Designing a nanobody against a PTS EIIB type-4 domain-containing protein

The target is a PTS EIIB type-4 domain-containing protein from Erysipelotrichales.

Target sequence: MSFVFTRVDDRAIHGQTVTMWSKIFQNNGILLVDDEISNDPTMRQIYKNAAVGMKVFIYTVEQALIKAKQASESERNYILIARSPIVFEKLEKGGVNVGNKITLGPVSQEEGRTLLAQFTALNDEEIQACEYLSEKGKEIVFQNIPSTQAVDWKSVHHK

Starting nanobody, numbered sequentially along the chain: EVQLVESGGGVVQPGGSLRLSCAASGFTFSDYAMSWVRQAPGKGPEWVSSIYKDGSIALYADSVKGRFTISRDNSKNTLYLQMNSLRPEDTALYYCARDSLYSYDDVYEVSSQGTLVTVSS

Predicted complex (target, then binder):
Amino acid sequence: MSFVFTRVDDRAIHGQTVTMWSKIFQNNGILLVDDEISNDPTMRQIYKNAAVGMKVFIYTVEQALIKAKQASESERNYILIARSPIVFEKLEKGGVNVGNKITLGPVSQEEGRTLLAQFTALNDEEIQACEYLSEKGKEIVFQNIPSTQAVDWKSVHHK
Amino acid sequence: EVQLVESGGGVVQPGGSLRLSCAASGFTFSDYAMSWVRQAPGKGPEWVSSIYKDGSIALYADSVKGRFTISRDNSKNTLYLQMNSLRPEDTALYYCARDSLYSYDDVYEVSSQGTLVTVSS
């Protein structure tokens, strides 16, 4: 309802990309849930300024158990961003509805990750988080920018 | 109009206890999550604790976990902060606030005068 766009992106907020999505999903602000960014004053400042003309709220996962829950129950619209699907699993287990659809953006390939889409690689814990979210009825898609065709999680990852 | 009135501050020795109260009026208290925020002399506001609207979730800054307890009584429109094992670094002006996404950049606007807590030997 109030999370009109929910996205995983390992760069958190990339100004040009988030601007493209915000033109499609009209919103009153962006919630970024990330413990490392929240606890680092320099990273906080960078991401608060990353989306020109948009309000950015930055919380730890623990803070988001109240803040994102408030936003999810609001009549206002928000974009929800995390750098990992594990964050959304934690929020859902803590009683926060992160939305019905989760869009997986870029996540860099590195040791321990499996490439699942052109620009998205996940490790075992991240894959398990997506499986949990999918089992709870969330639609999960891979899509970097709005002009590209979304690739469904179930078409790429089968048990 | 929204009014928040804090009380219960004072001077206390290290290791002591205080209980702060925040009386709310001018809005439906039970519809809002609430926070305690403190501001030490010469510093910016620091979040201390938050409690969800029905009291089911309480969160604390690491610096106060295990020492402070937030609570609320929605029938009395009152927010509380029980502060135990107080330390000199807890010295600050304490104020309550409605928790809102629209607070500017995690800097909480002071909505009231607050209540002063001084911890010194």

All structures and binding effects described here are computed predictions rather than laboratory measurements.

Step 1. Q: Binder Y102 only grazes target F57. What does Y102E do? A: Predicted binding is stronger, and this becomes the baseline. E102 rests against F57 and forms a salt bridge with target K55. The new charge pair probably explains the gain.

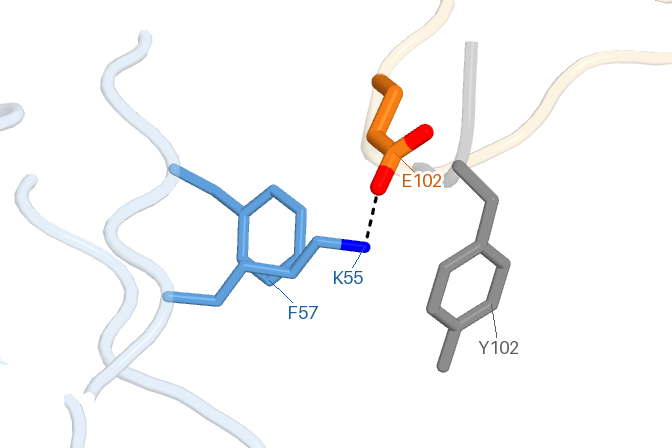
Y102E beside target K55 and F57 (blue), with the old side chain (gray) overlaid on the pose of the new one (orange). Here and below, any dashes link polar atoms that lie close in one sampled model; the discussion ignores those that don't recur across predictions.

Step 2. Q: What about A33P, where the alanine scarcely reaches target I66 and Q70? A: Computed binding goes up, so the mutation stays. Proline sits against both helix residues, and its ring likely fills space that alanine leaves open.

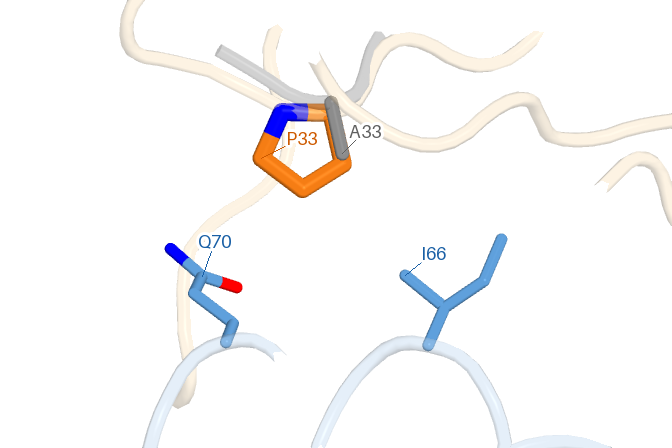
A33P with target I66 and Q70.

Step 3. Q: Binder D31 has no lasting target contact, while I57 touches target I66 and K69. How do D31S and I57V fare together? A: The design is predicted to bind better, and both are kept. S31 also lacks steady contact, and V57 meets target L65 and I66. Valine may suit this hydrophobic patch, but neither mutation is tested alone.

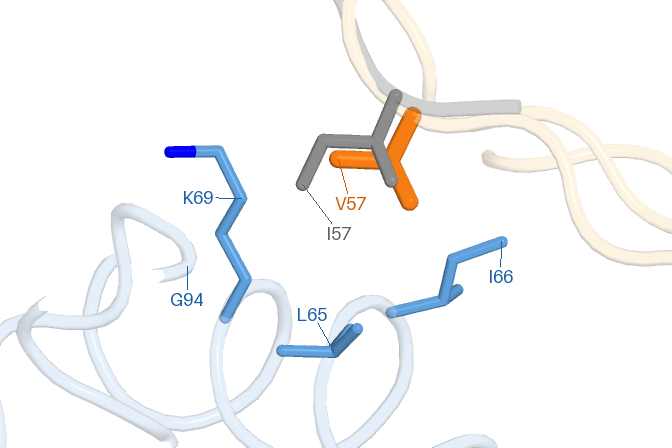
I57V with target L65, I66, K69 and G94.

Step 4. Q: Binder Y52 lies against target I66, K69, Q70 and E73, hydrogen bonding to E73 and the K69 backbone. What happens with Y52F? A: Predicted binding is about the same, and the baseline keeps tyrosine. Phenylalanine retains the packing without those hydrogen bonds, while binder S31 gains a backbone hydrogen bond with Q70. The ring seems to matter more than the hydroxyl.

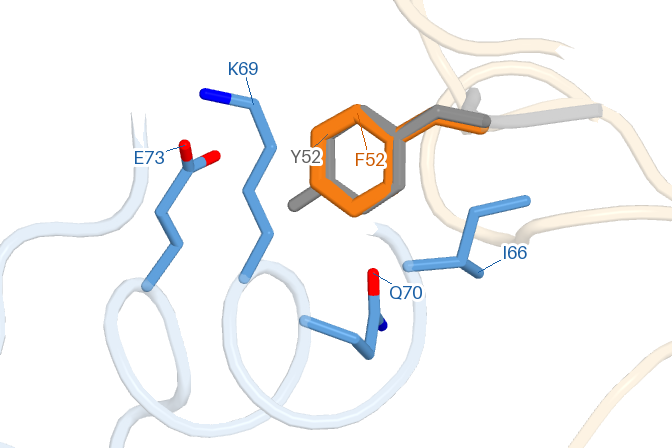
Y52F with target I66, K69, Q70 and E73.

Step 5. Q: Binder P33 touches target I66 and Q70; binder L101 nestles among target F57, K67 and Y78, with a backbone hydrogen bond to Y59. What follows from P33W plus L101M? A: The design is far less likely to bind, by the model, and is dropped. No reliable pose emerges, so contacts cannot explain the loss. Tryptophan may be too bulky, though methionine could contribute.

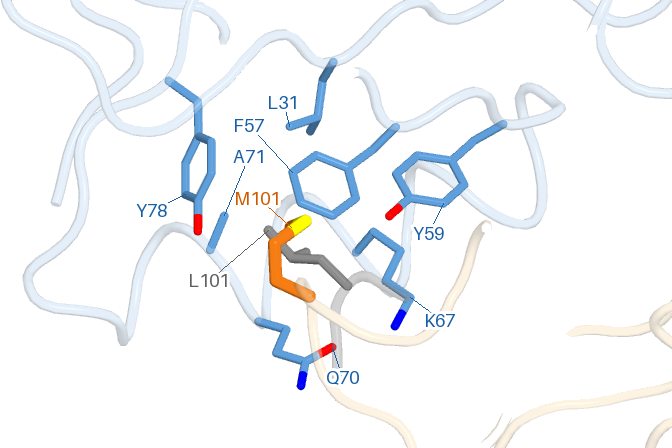
L101M with nearby target residues, including F57, Y59, K67 and Y78.

Step 6. Q: Binder Y52 lies on the target helix, and binder D105 forms salt bridges with target R44 and K48. What do Y52S and D105Y do? A: Computed binding goes down, and neither is kept. S52 merely brushes target I66, and Y105 trades the salt bridges for contact with target Q63. Losing the ring at 52 is a plausible cause, although the effects are not separated.

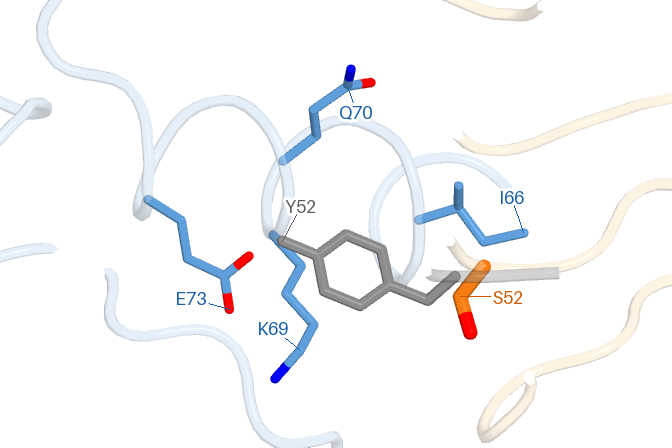
Y52S with target I66, K69, Q70 and E73.

Step 7. Q: How does Y52E fare, replacing the ring that contacts target I66, K69, Q70 and E73? A: It is expected to be a much weaker binder, so Y52 stays. The nanobody cannot be placed with confidence. Glutamate presumably sacrifices the aromatic packing and may repel E73.

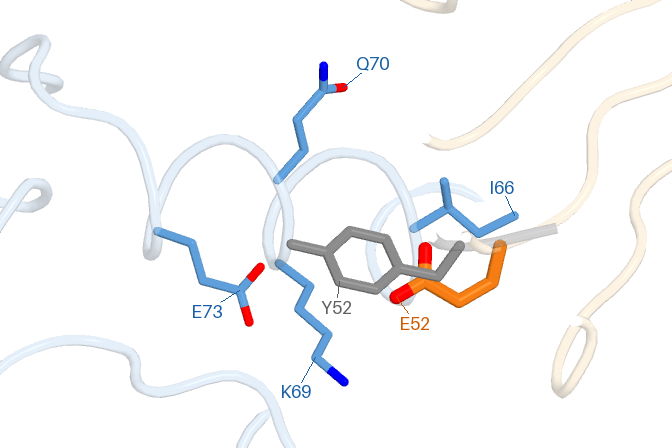
Y52E with target I66, K69, Q70 and E73.

Step 8. Q: Binder V57 contacts target L65 and I66, and binder S103 skims target K67. What comes of V57Y with S103P? A: Predicted binding is far weaker, and the baseline stands. There is no trustworthy pose to inspect. Tyrosine might crowd the helix, or proline might distort the binder's loop.

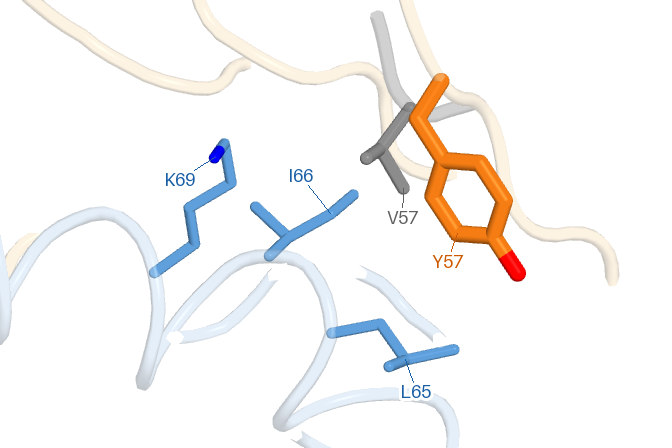
V57Y with target L65, I66 and K69.

Step 9. Q: What is the effect of D105F, where the aspartate pairs with target R44 and K48? A: Computed binding is essentially unchanged, and D105 remains. F105 leans on target Q63 and K67, while binder S103 and Y104 gain hydrogen bonds to target K67 and K48, respectively. These may offset the lost salt bridges, or the bridges may be worth little.

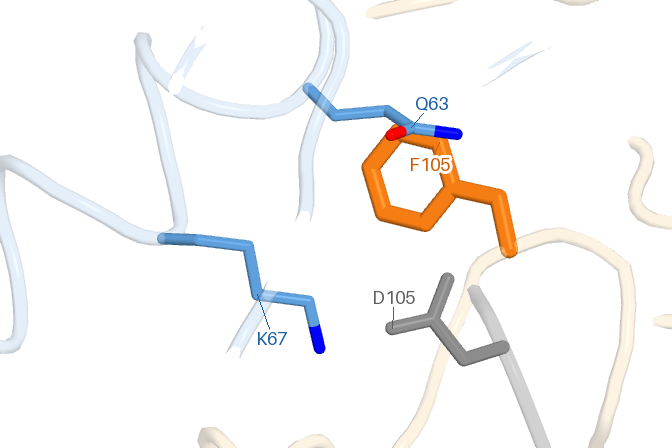
D105F with target Q63 and K67, the old binder overlaid on the new pose.

Step 10. Q: Binder V57 touches target L65 and I66, and binder E102 engages target K55 and F57. What if V57I and E102Y restore the starting residues? A: The design is predicted to bind worse and is set aside. I57 adds contact with target K69, while Y102 touches K55 and F57 without a salt bridge. Read alongside step 1, this suggests that the charge pair matters.

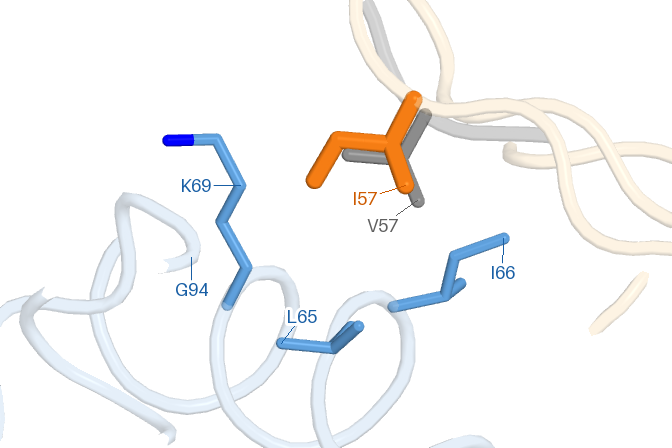
V57I with target L65, I66, K69 and G94.

Step 11. Q: Binder S100 makes a backbone hydrogen bond with target K67, and binder L101 sits among target F57, K67 and Y78. What about S100I with L101W? A: Computed binding drops sharply, and both are discarded. I100 loses that bond, while W101 reaches target L31, Q70 and A71 but leaves K67. The larger side chains may shift the loop unfavorably despite their wider reach.

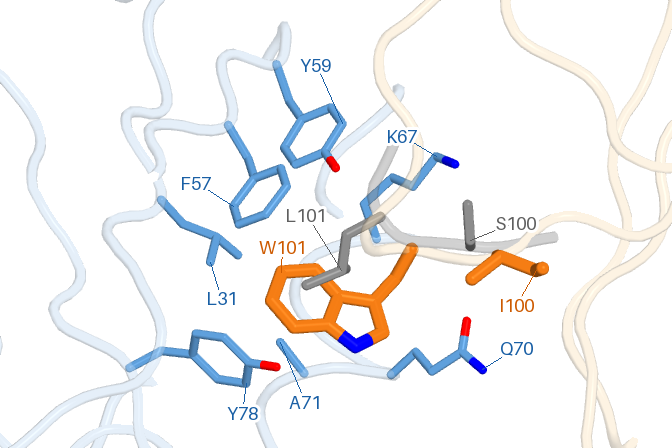
L101W and S100I with target residues including L31, F57, K67 and Y78.

Step 12. Q: What does L101D alone do, where leucine meets target F57, K67 and Y78? A: Predicted binding is weaker, so leucine stays. D101 hydrogen bonds to target S74 and Y78 but loses the packing and the backbone bond with target Y59. Polar contacts apparently cannot replace a hydrophobic side chain in this aromatic patch.

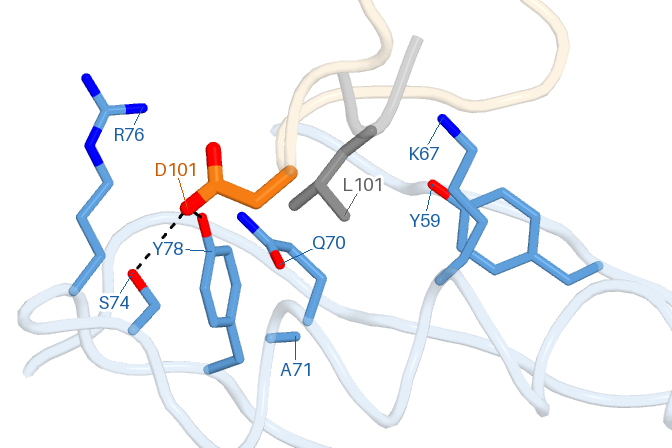
L101D with target residues including Y59, K67, S74 and Y78.

Step 13. Q: Binder S50 hardly touches target I66. How does S50G fare? A: It is less likely to bind, by the model, and is not kept. G50 is similarly marginal at I66, but binder D99 loses its salt bridge with target K67. Serine may help support the binding surface indirectly.

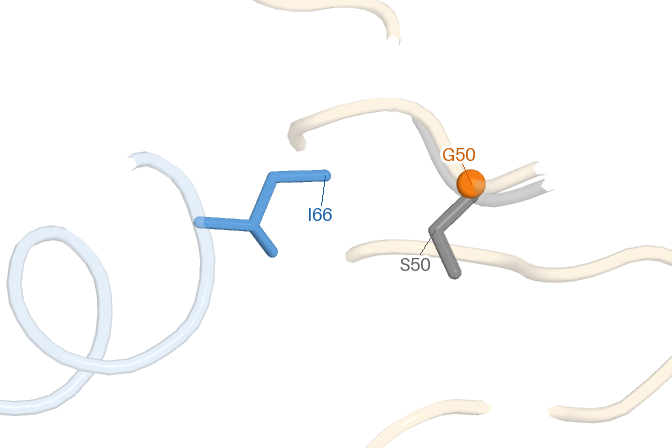
S50G with target I66.

Step 14. Q: Binder S100 has a backbone bond with target K67, and binder Y104 rests on target Y59, Q63 and K67. What do S100T and Y104N bring? A: The design is expected to be a stronger binder and becomes the baseline. T100 keeps the backbone bond; N104 still touches Y59 and K67 and now hydrogen bonds to Q63. That bond may help, as may threonine's stiffening of the loop.

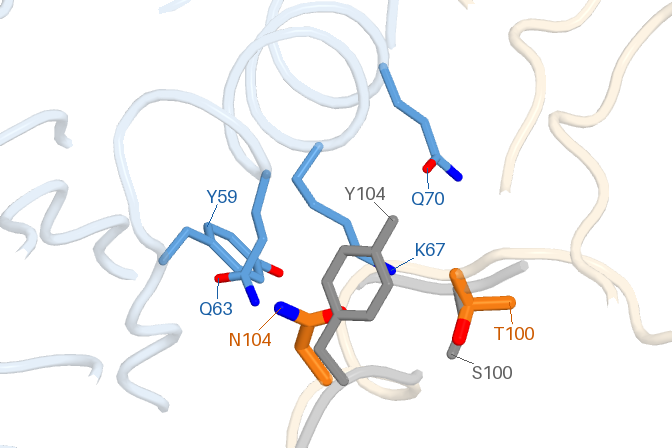
Y104N and S100T with target Y59, Q63, K67 and Q70.

Step 15. Q: Binder V107 and Y108 make no steady target contact. What happens with V107N and Y108W? A: Computed binding goes up, and both join the baseline. Neither new residue holds a contact either. Binder S103 gains a backbone bond with target K67, while binder N104 leaves target Y59 and binder D105 loses its salt bridges. The contacts do not clearly explain the gain.

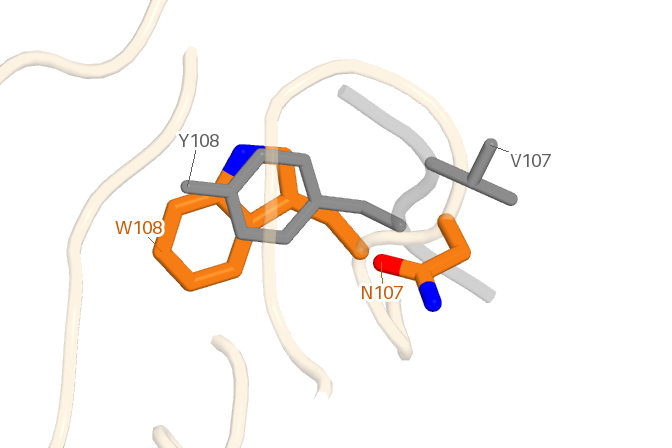
V107N and Y108W, with no target residue near enough to draw.

Step 16. Q: Binder Y52 covers target I66, K69, Q70 and E73, and binder K53 forms a salt bridge with E73. How do Y52Q and K53R fare? A: The design is predicted to bind far worse and is dropped. R53 preserves the bridge, but Q52 only grazes the helix, making the missing ring the likelier cause.

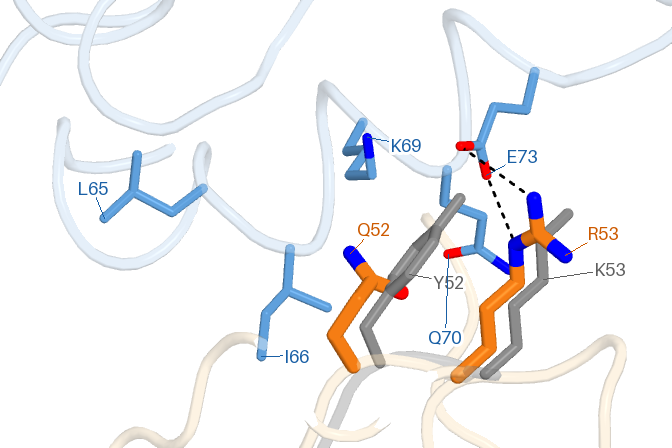
Y52Q and K53R with target L65, I66, K69, Q70 and E73.

Step 17. Q: What about Y52F with K53F, at the same binder residues that both engage target E73? A: Predicted binding is much weaker, and the baseline holds. F52 keeps its packing, but F53 forms no salt bridge and scarcely reaches E73. Because Y52F alone is neutral on an earlier baseline, the loss probably reflects K53F, or removing both polar partners of E73 together.

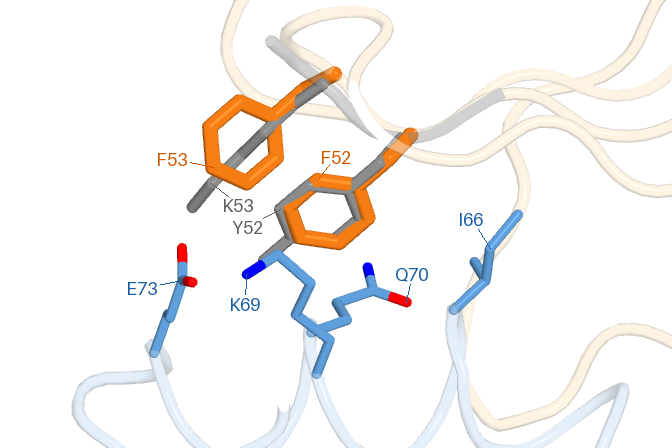
Y52F and K53F with target I66, K69, Q70 and E73.

Step 18. Q: Binder L59 touches target E62 and I66, and binder D99 pairs with target K67. What follows from L59N and D99Q? A: Computed binding falls steeply, and neither is kept. N59 hydrogen bonds to the E62 backbone but leaves I66, and Q99 replaces the salt bridge with a hydrogen bond. Binder K65 also loses its bridge to E62. Lost packing and lost charge pairing may both contribute.

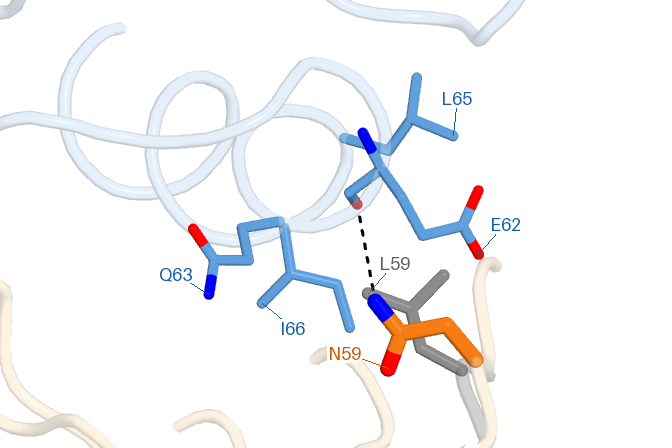
L59N with target E62, Q63, L65 and I66.

The best design is the baseline from step 15, carrying D31S, A33P, I57V, S100T, Y102E, Y104N, V107N and Y108W. It is predicted to bind far better than the start, with a confidently modelled interface.

Final sequence: EVQLVESGGGVVQPGGSLRLSCAASGFTFSSYPMSWVRQAPGKGPEWVSSIYKDGSVALYADSVKGRFTISRDNSKNTLYLQMNSLRPEDTALYYCARDTLESNDDNWEVSSQGTLVTVSS

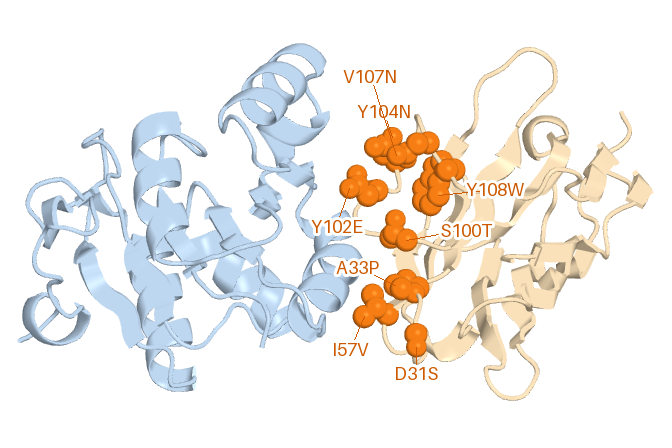
The final complex, with the target pale blue, the binder pale orange and the mutated side chains as orange spheres.

The predictions favor a binder that fits closely along the target helix around I66. On the binder, that means an aromatic ring at 52, proline at 33 and probably modest hydrophobic residues at 57 and 59, with leucine at 101 against target F57 and Y78. Complementary charges surround this core: binder E102, K53, D99 and K65 pair with target K55, E73, K67 and E62, respectively, though only E102 is tested alone. Salt bridges from binder 105 appear dispensable.

The predictions disfavor non-aromatic polar residues at binder 52, aspartate at 101 and glycine at 50. Bulky aromatics at binder 33, 53, 57 and 101 also look risky, although each appears only alongside another mutation.